# Tuning a minibinder against D,D-heptose 1,7-bisphosphate phosphatase

The starting design is a 69-residue minibinder that lays two helices and the long loop between them against its target, D,D-heptose 1,7-bisphosphate phosphatase from a Bacteroidota bacterium.

Target: MSSKNWDIKKDIEQGDWSLFLDRDGVINRRIVDDYVKSWEDFEFLPGVLPSFPIFAKKFKHIFIVTNQQGVGKGLMTKEAVNTVHQKMKSHIEATGCKIDGIYFCPALAAEQNPCRKPNIGMAQQAKAEFPDVDFAKSIMVGDSPSDIEFGINAKMKTVFIGNRQLKLTPDAHFDHLIDFAKTL

Starting design: SLPSEEERRAVAARFEALVRESRAGRAPKGFSPAELSPEEQRFLERLAEVEIEAKSPEEFRAGLDRALQ

The predicted pose of the binder on its target:
């Protein structure tokens, strides 16, 4: 019963909507109790790359927003994360889809940094760089409670991916990213 | 309706290359969104389902082959 009562296609047909994507568990496979620390650790989930040509046709802006506290823990450097993100971006853009911004928060969860989801600092950073972004015409896609809370806090529409238990109510829920893309 | 056989083969070849090169850490030339017809987009969605359902490289190859018939 995903997307019941929300006509996603009708909302985005105006052509001025923005997409915000979580990275881990939405774009790449999560590593249980560990972090993607290098490109060798990074694996696109099945169906993810073919979703991007669809997103490119439907959204004015596409952003990636990701918590990366492994940096704050000293497990990898910001430079290592940037290298992973540049290679991820190259693969996504090889599908013909431009990524407008990739934002990550290196802070430890305990620091309660404004950049760390569910705080909305990364969304505010995207809007500062792209002033035409309207959060009321934006979709946050994530696989965790903090992603859905991030979208709610920013007053975006929310899409939950996967089968994790979620006490929050997203605006839509799909098993895979491509299932969301197919509704557009 | 389905794209032509030639169009299906081109989309499938680019998709397979993206999957293969991604696992090798390289980004091949991909799809242009402006060039995908609605039929090609639906075919790409079918290929994504093949990738999701495949439990091995052999199943992925077999799924791609079936989609091209």
């Amino acid at each position: 019963m995903s997307s019941k009562n929300w006509d996603i296609k009708k909302d985005i047909e105006q052509g001025d909507w923005s997409l915000f994507l979580d990275r881990d568990g939405v774009i790449n496979r999560r590593i249980v109790d560990d972090y993607v620390k290098s490109w060798e650790d990074f694996e696109f989930l099945p169906g993810v790359l073919p979703s991007f040509p669809i997103f490119a046709k439907k959204f004015k802006h596409i952003f990636i927003v990701t918590n990366q506290q492994g940096v704050g823990k000293g497990l990898m450097t910001k430079e290592a994360v940037n290298t992973v993100h540049q290679k991820m971006k190259s693969h996504i853009e090889a599908t013909g889809c431009k990524i407008d911004g990739i934002y990550f928060c290196p802070a430890l969860a305990a620091e309660q940094n404004p950049c760390r989801k569910p705080n909305i600092g990364m969304a505010q950073q995207a809007k500062a760089e792209f002033p035409d972004v309207d959060f009321a015409k934006s979709i946050m896609v994530g696989d965790s409670p903090s992603d859905i809370e991030f979208g709610i806090n920013a007053k975006m529409k929310t899409v939950f991916i996967g089968n994790r238990q979620l006490k929050l109510t997203p605006d839509a829920h799909f098993d895979h990213l491509i299932d969301f893309a197919k509704t557009l | 309706s389905l794209p032509s056989e030639e169009e299906r083969r081109a989309v499938a070849a680019r998709f397979e290359a993206l999957v293969r090169e991604s696992r090798a850490g390289r980004a091949p030339k991909g799809f242009s969104p402006a060039e995908l017809s609605p039929e090609e987009q639906r075919f790409l969605e079918r290929l994504a389902e093949v990738e999701i359902e495949a439990k091995s490289p052999e199943e992925f190859r077999a799924g791609l082959d079936r989609a091209l018939q």

The binder's helix 1 rests F15 on target P50, and L18 on target L49 and T95. Its loop forms backbone hydrogen bonds with target H91, A94, G96 and K57. Helix 2 runs from target I54 and K57, past P50 and K182, to P46 and H176.

All structures and outcomes here come from computation, and none from measurement. Each trial makes one mutation in the current lead, the best design so far, and only predicted improvements are carried forward.

## Helix 2 beside target I54 and K57

Trial 1 makes Q41D, replacing a glutamine that lies against target I54 and hydrogen-bonds to K57. The mutation is predicted to be neutral. Aspartate forms a salt bridge with K57 but loses I54, so the gain and loss may cancel.

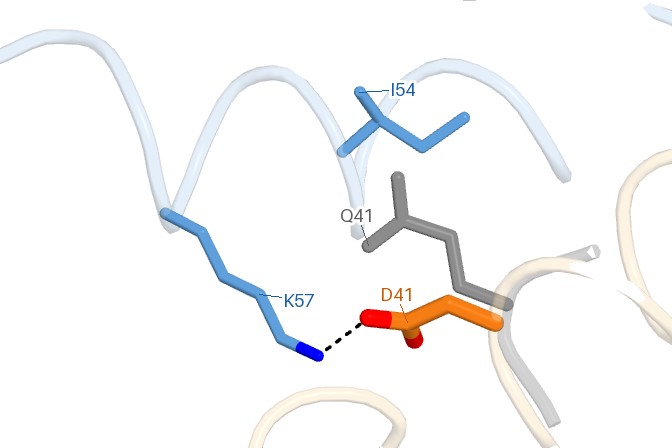
Q41D beside target I54 and K57, with the old side chain gray, the new one orange and target residues blue. Dashes in these pictures mark polar contacts in a single prediction; the text goes by what most predictions agree on, which may be fewer bonds.

Trial 2 tries Q41E on the same glutamine, with its contacts to target I54 and K57. Computed binding goes up, and this variant becomes the current lead. E41 touches both residues and forms a salt bridge with K57, although binder R23 loses its bridge to target E43. One methylene longer than aspartate, glutamate probably has the reach to pair charges without giving up packing.

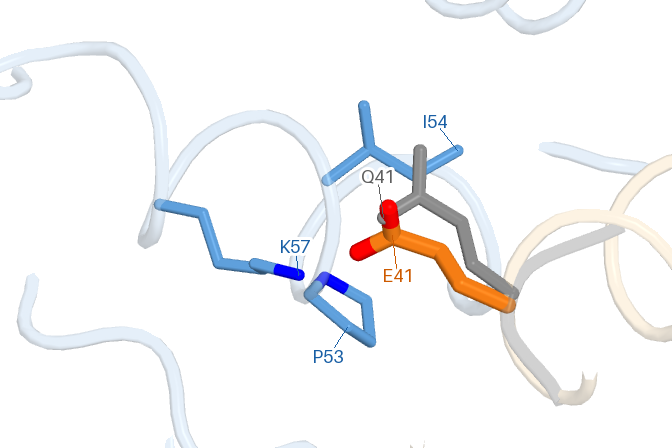
Q41E with target P53, I54 and K57.

## The surface around target P50 and I54

In trial 3, L44F puts an aromatic ring in place of a leucine resting on target P50. The variant scores below the current lead. It has no reliable modelled pose, but the rigid ring may be too bulky for this spot.

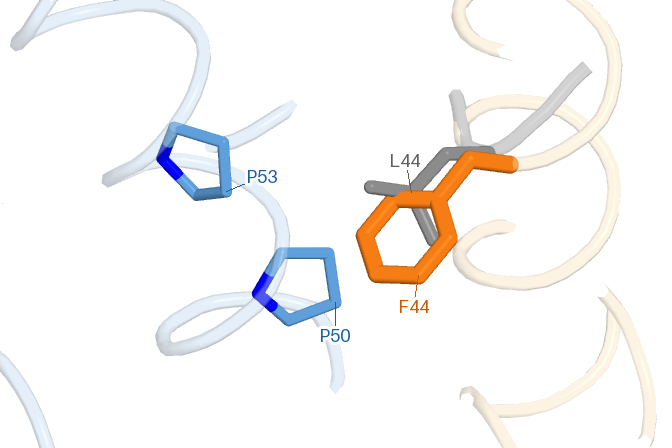
L44F near target P50 and P53.

Trial 4, F15D, changes the helix 1 residue that also covers target P50. This is predicted to be strongly deleterious, and the binder's placement becomes uncertain. Aromatic rings stack well on proline, whereas aspartate would likely bring a poorly solvated charge to a nonpolar patch.

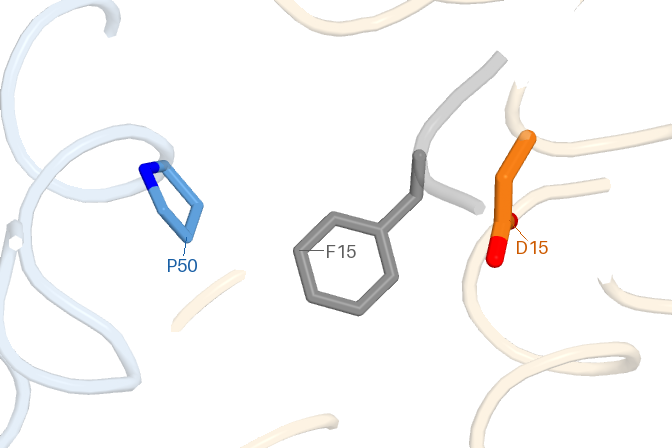
F15D laid onto the earlier design's pose, with target P50.

Trial 5 uses E45D to shorten a glutamate lying against target I54 and K182. Computed binding drops sharply, with no dependable pose to inspect. Since the charge is unchanged, the likely cause is lost reach or aspartate's weaker tendency to form helix.

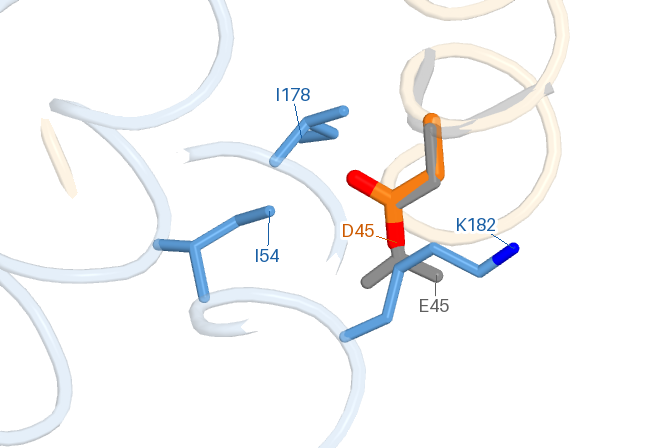
E45D overlaid on the earlier pose, with target I54, I178 and K182.

Trial 6 returns to the leucine on target P50 with L44Q. The mutation is predicted to impair binding severely, and the complex cannot be modelled with confidence. Glutamine is near leucine in size but polar, so its faring worse than phenylalanine suggests that nonpolar character matters most here, and shape next.

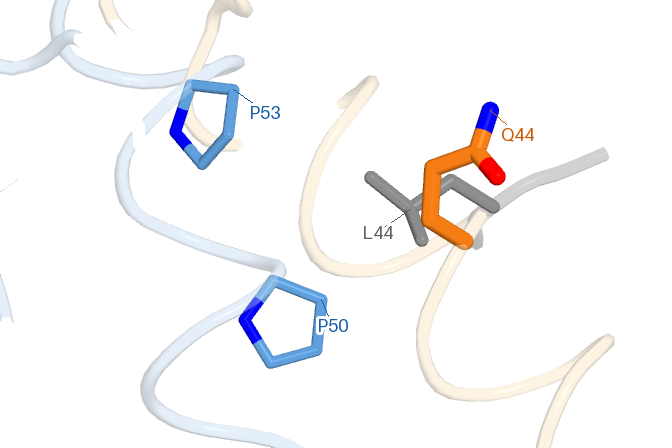
L44Q placed on the earlier pose, near target P50 and P53.

## The binder's loop

Trial 7 makes S32N at a serine that only grazes target T95. Computed binding is essentially unchanged. N32 finds no lasting partner, and binder F31 slips off T95, so side chain 32 seems to contribute little.

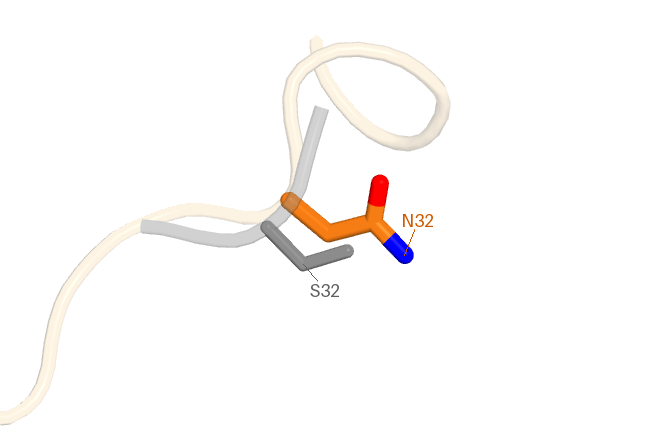
S32N, with no target residue close enough to be drawn.

Trial 8, S22L, enlarges a serine that in the current lead lightly brushes target F44, L49 and H91. It is predicted to diminish binding. No trustworthy pose shows why, though leucine may lack room despite the nonpolar neighbours, or may alter the loop's shape.

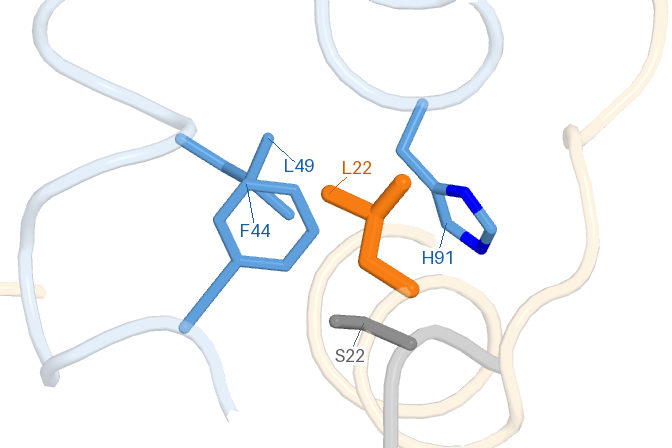
S22L superimposed on the earlier pose, with target F44, L49 and H91.

## Helix 2 along target H176 to K182

In trial 9, E49V removes a glutamate that forms a salt bridge with target K182 but sits near the like-charged target D179. The variant scores about level with the current lead. Valine only skims K182, and relief from the repulsion may offset the lost attraction.

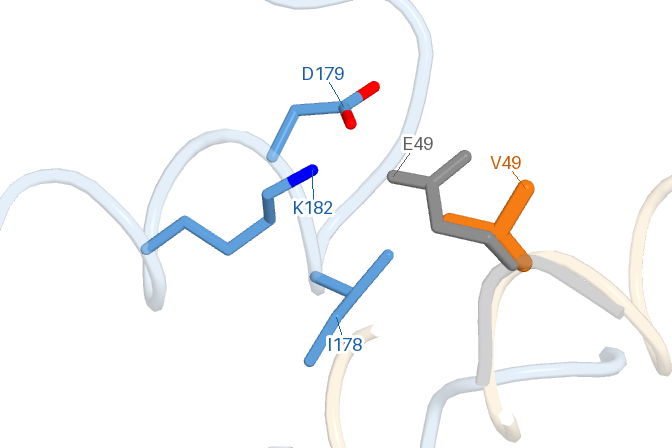
E49V with target I178, D179 and K182.

Trial 10 makes I52R, where isoleucine nestles against target P46, G47 and H176. Computed binding falls steeply. The new contacts cannot be assigned reliably, but a long, charged side chain probably fits poorly where a compact hydrocarbon sat.

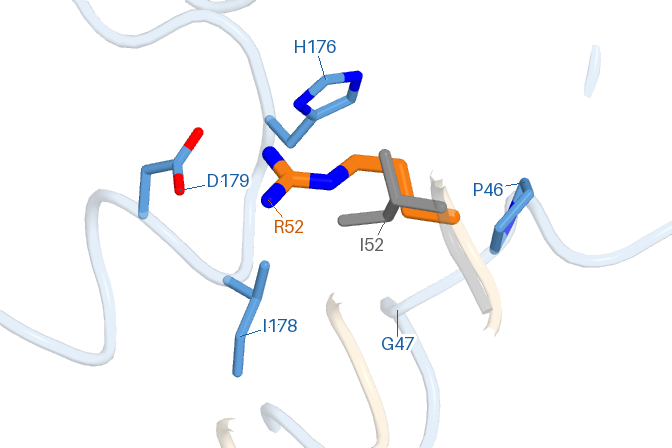
I52R laid onto the earlier pose, with target P46, G47, H176, I178 and D179.

Trial 11 offers the same target patch of P46, G47 and H176 a small amide, through I52N. This variant scores far below the current lead, and its pose is uncertain. With both long and short polar residues disfavored, isoleucine's hydrophobic packing appears to be what counts.

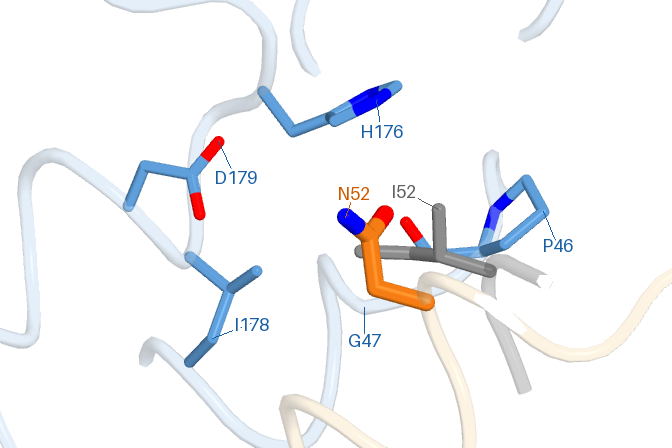
I52N among target P46, G47, H176, I178 and D179.

## Across the loop and helix 2

Trial 12, P33L, replaces a loop proline that touches target G96. The mutation is predicted to be beneficial and joins Q41E in the current lead. L33 lies against target P53, and the backbones of binder L33 and A34 hydrogen-bond to that of target T95. Meanwhile, binder F31 loses its backbone bonds to target A94 and G96 and its contact with T95. Removing proline frees a backbone NH and loosens the chain, which plausibly lets the loop settle into a better arrangement.

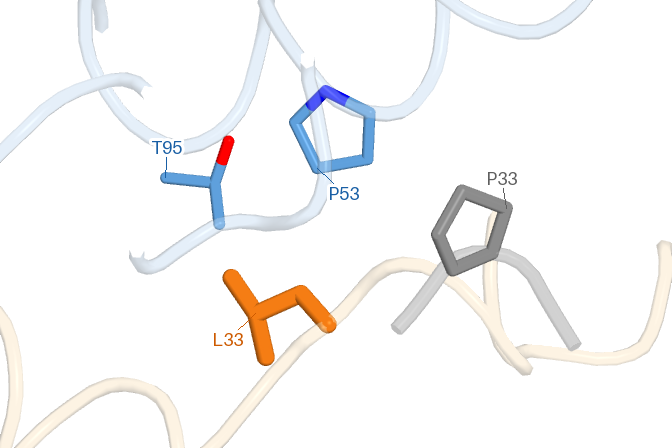
P33L with target P53 and T95, the old binder laid onto the new pose.

Trial 13 uses E49R to reverse the charge of the glutamate paired with target K182. The predicted effect is neutral. Arginine forms a salt bridge with target D179 instead. Either charge can find a partner here, yet valine does about as well, suggesting that neither bridge adds much overall.

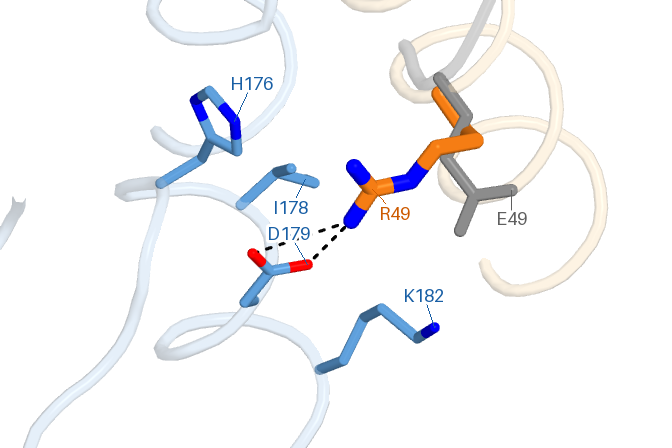
E49R beside target H176, I178, D179 and K182.

Trial 14 makes A48P at an alanine tucked against target P50 and I178. Computed binding goes down greatly, and no convincing pose emerges. Proline cannot donate a helical hydrogen bond, so it likely distorts helix 2 where it meets the target.

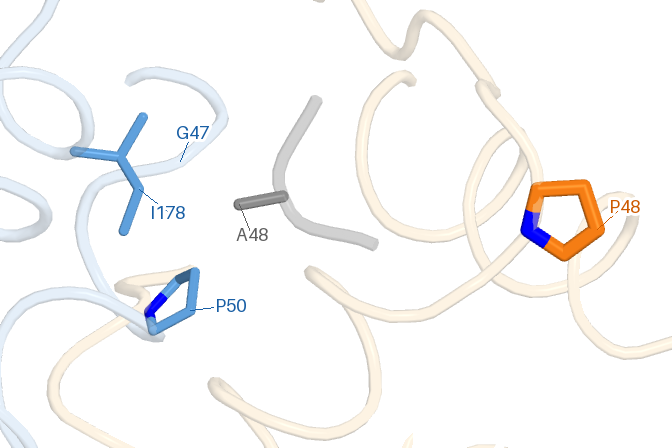
A48P overlaid on the earlier pose, with target G47, P50 and I178.

In trial 15, G25D adds a side chain to a loop glycine in faint contact with target W39. It is predicted to boost binding strongly and is carried into the current lead. D25 forms a salt bridge with target K87, binder R23 gains hydrogen bonds to target W39 and the backbone of E40, and binder L18 trades target L49 for A94. Binder R26 and P28 lose their contacts with target H91. The benefit may come from both the new charge pair and a repositioned, less flexible loop.

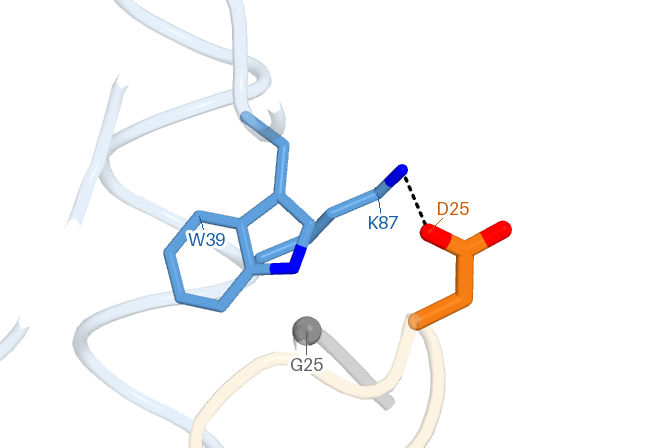
G25D with target W39 and K87, the old binder laid onto the new pose.

Trial 16, E51I, swaps out a glutamate that leans on target P46 and hydrogen-bonds to the backbone of G47. The mutation is predicted to be highly deleterious, leaving the binder's position in doubt. Isoleucine's side chain cannot accept that hydrogen bond, which may anchor this end of helix 2.

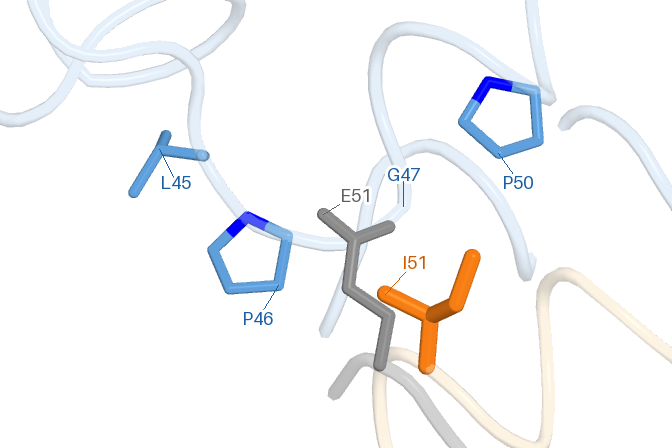
E51I near target L45, P46, G47 and P50.

## The whole interface

The best design overall carries G25D, P33L and Q41E. It scores far above the starting design, and its interface is predicted with confidence.

Final design: SLPSEEERRAVAARFEALVRESRADRAPKGFSLAELSPEEERFLERLAEVEIEAKSPEEFRAGLDRALQ

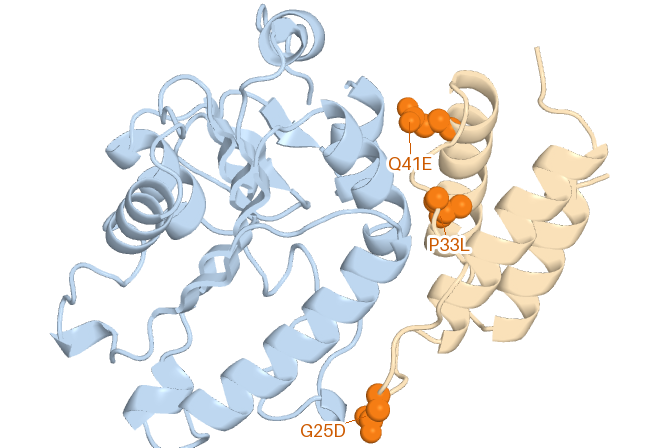
The final complex, with the target pale blue, the binder pale orange and the side chains from G25D, P33L and Q41E as orange spheres.

The predictions favor a nonpolar core over target P46, G47, P50 and I178. On the binder, that means an aromatic ring at 15, leucine at 44, a small helix-forming residue at 48 and a branched hydrocarbon at 52. Around this core they favor glutamates: at 41 to reach target I54 and K57, at 45 to lie along target I54 and K182, and at 51 to hydrogen-bond to the backbone of target G47. In the loop, they favor aspartate at 25 facing target K87 and leucine at 33 against target P53. Binder positions 32 and 49 tolerate the replacements tried.

The changes the predictions disfavor are polar or charged residues in the core, extra bulk at 22 or 44, a shorter acid at 45, proline at 48, and a nonpolar side chain at 51.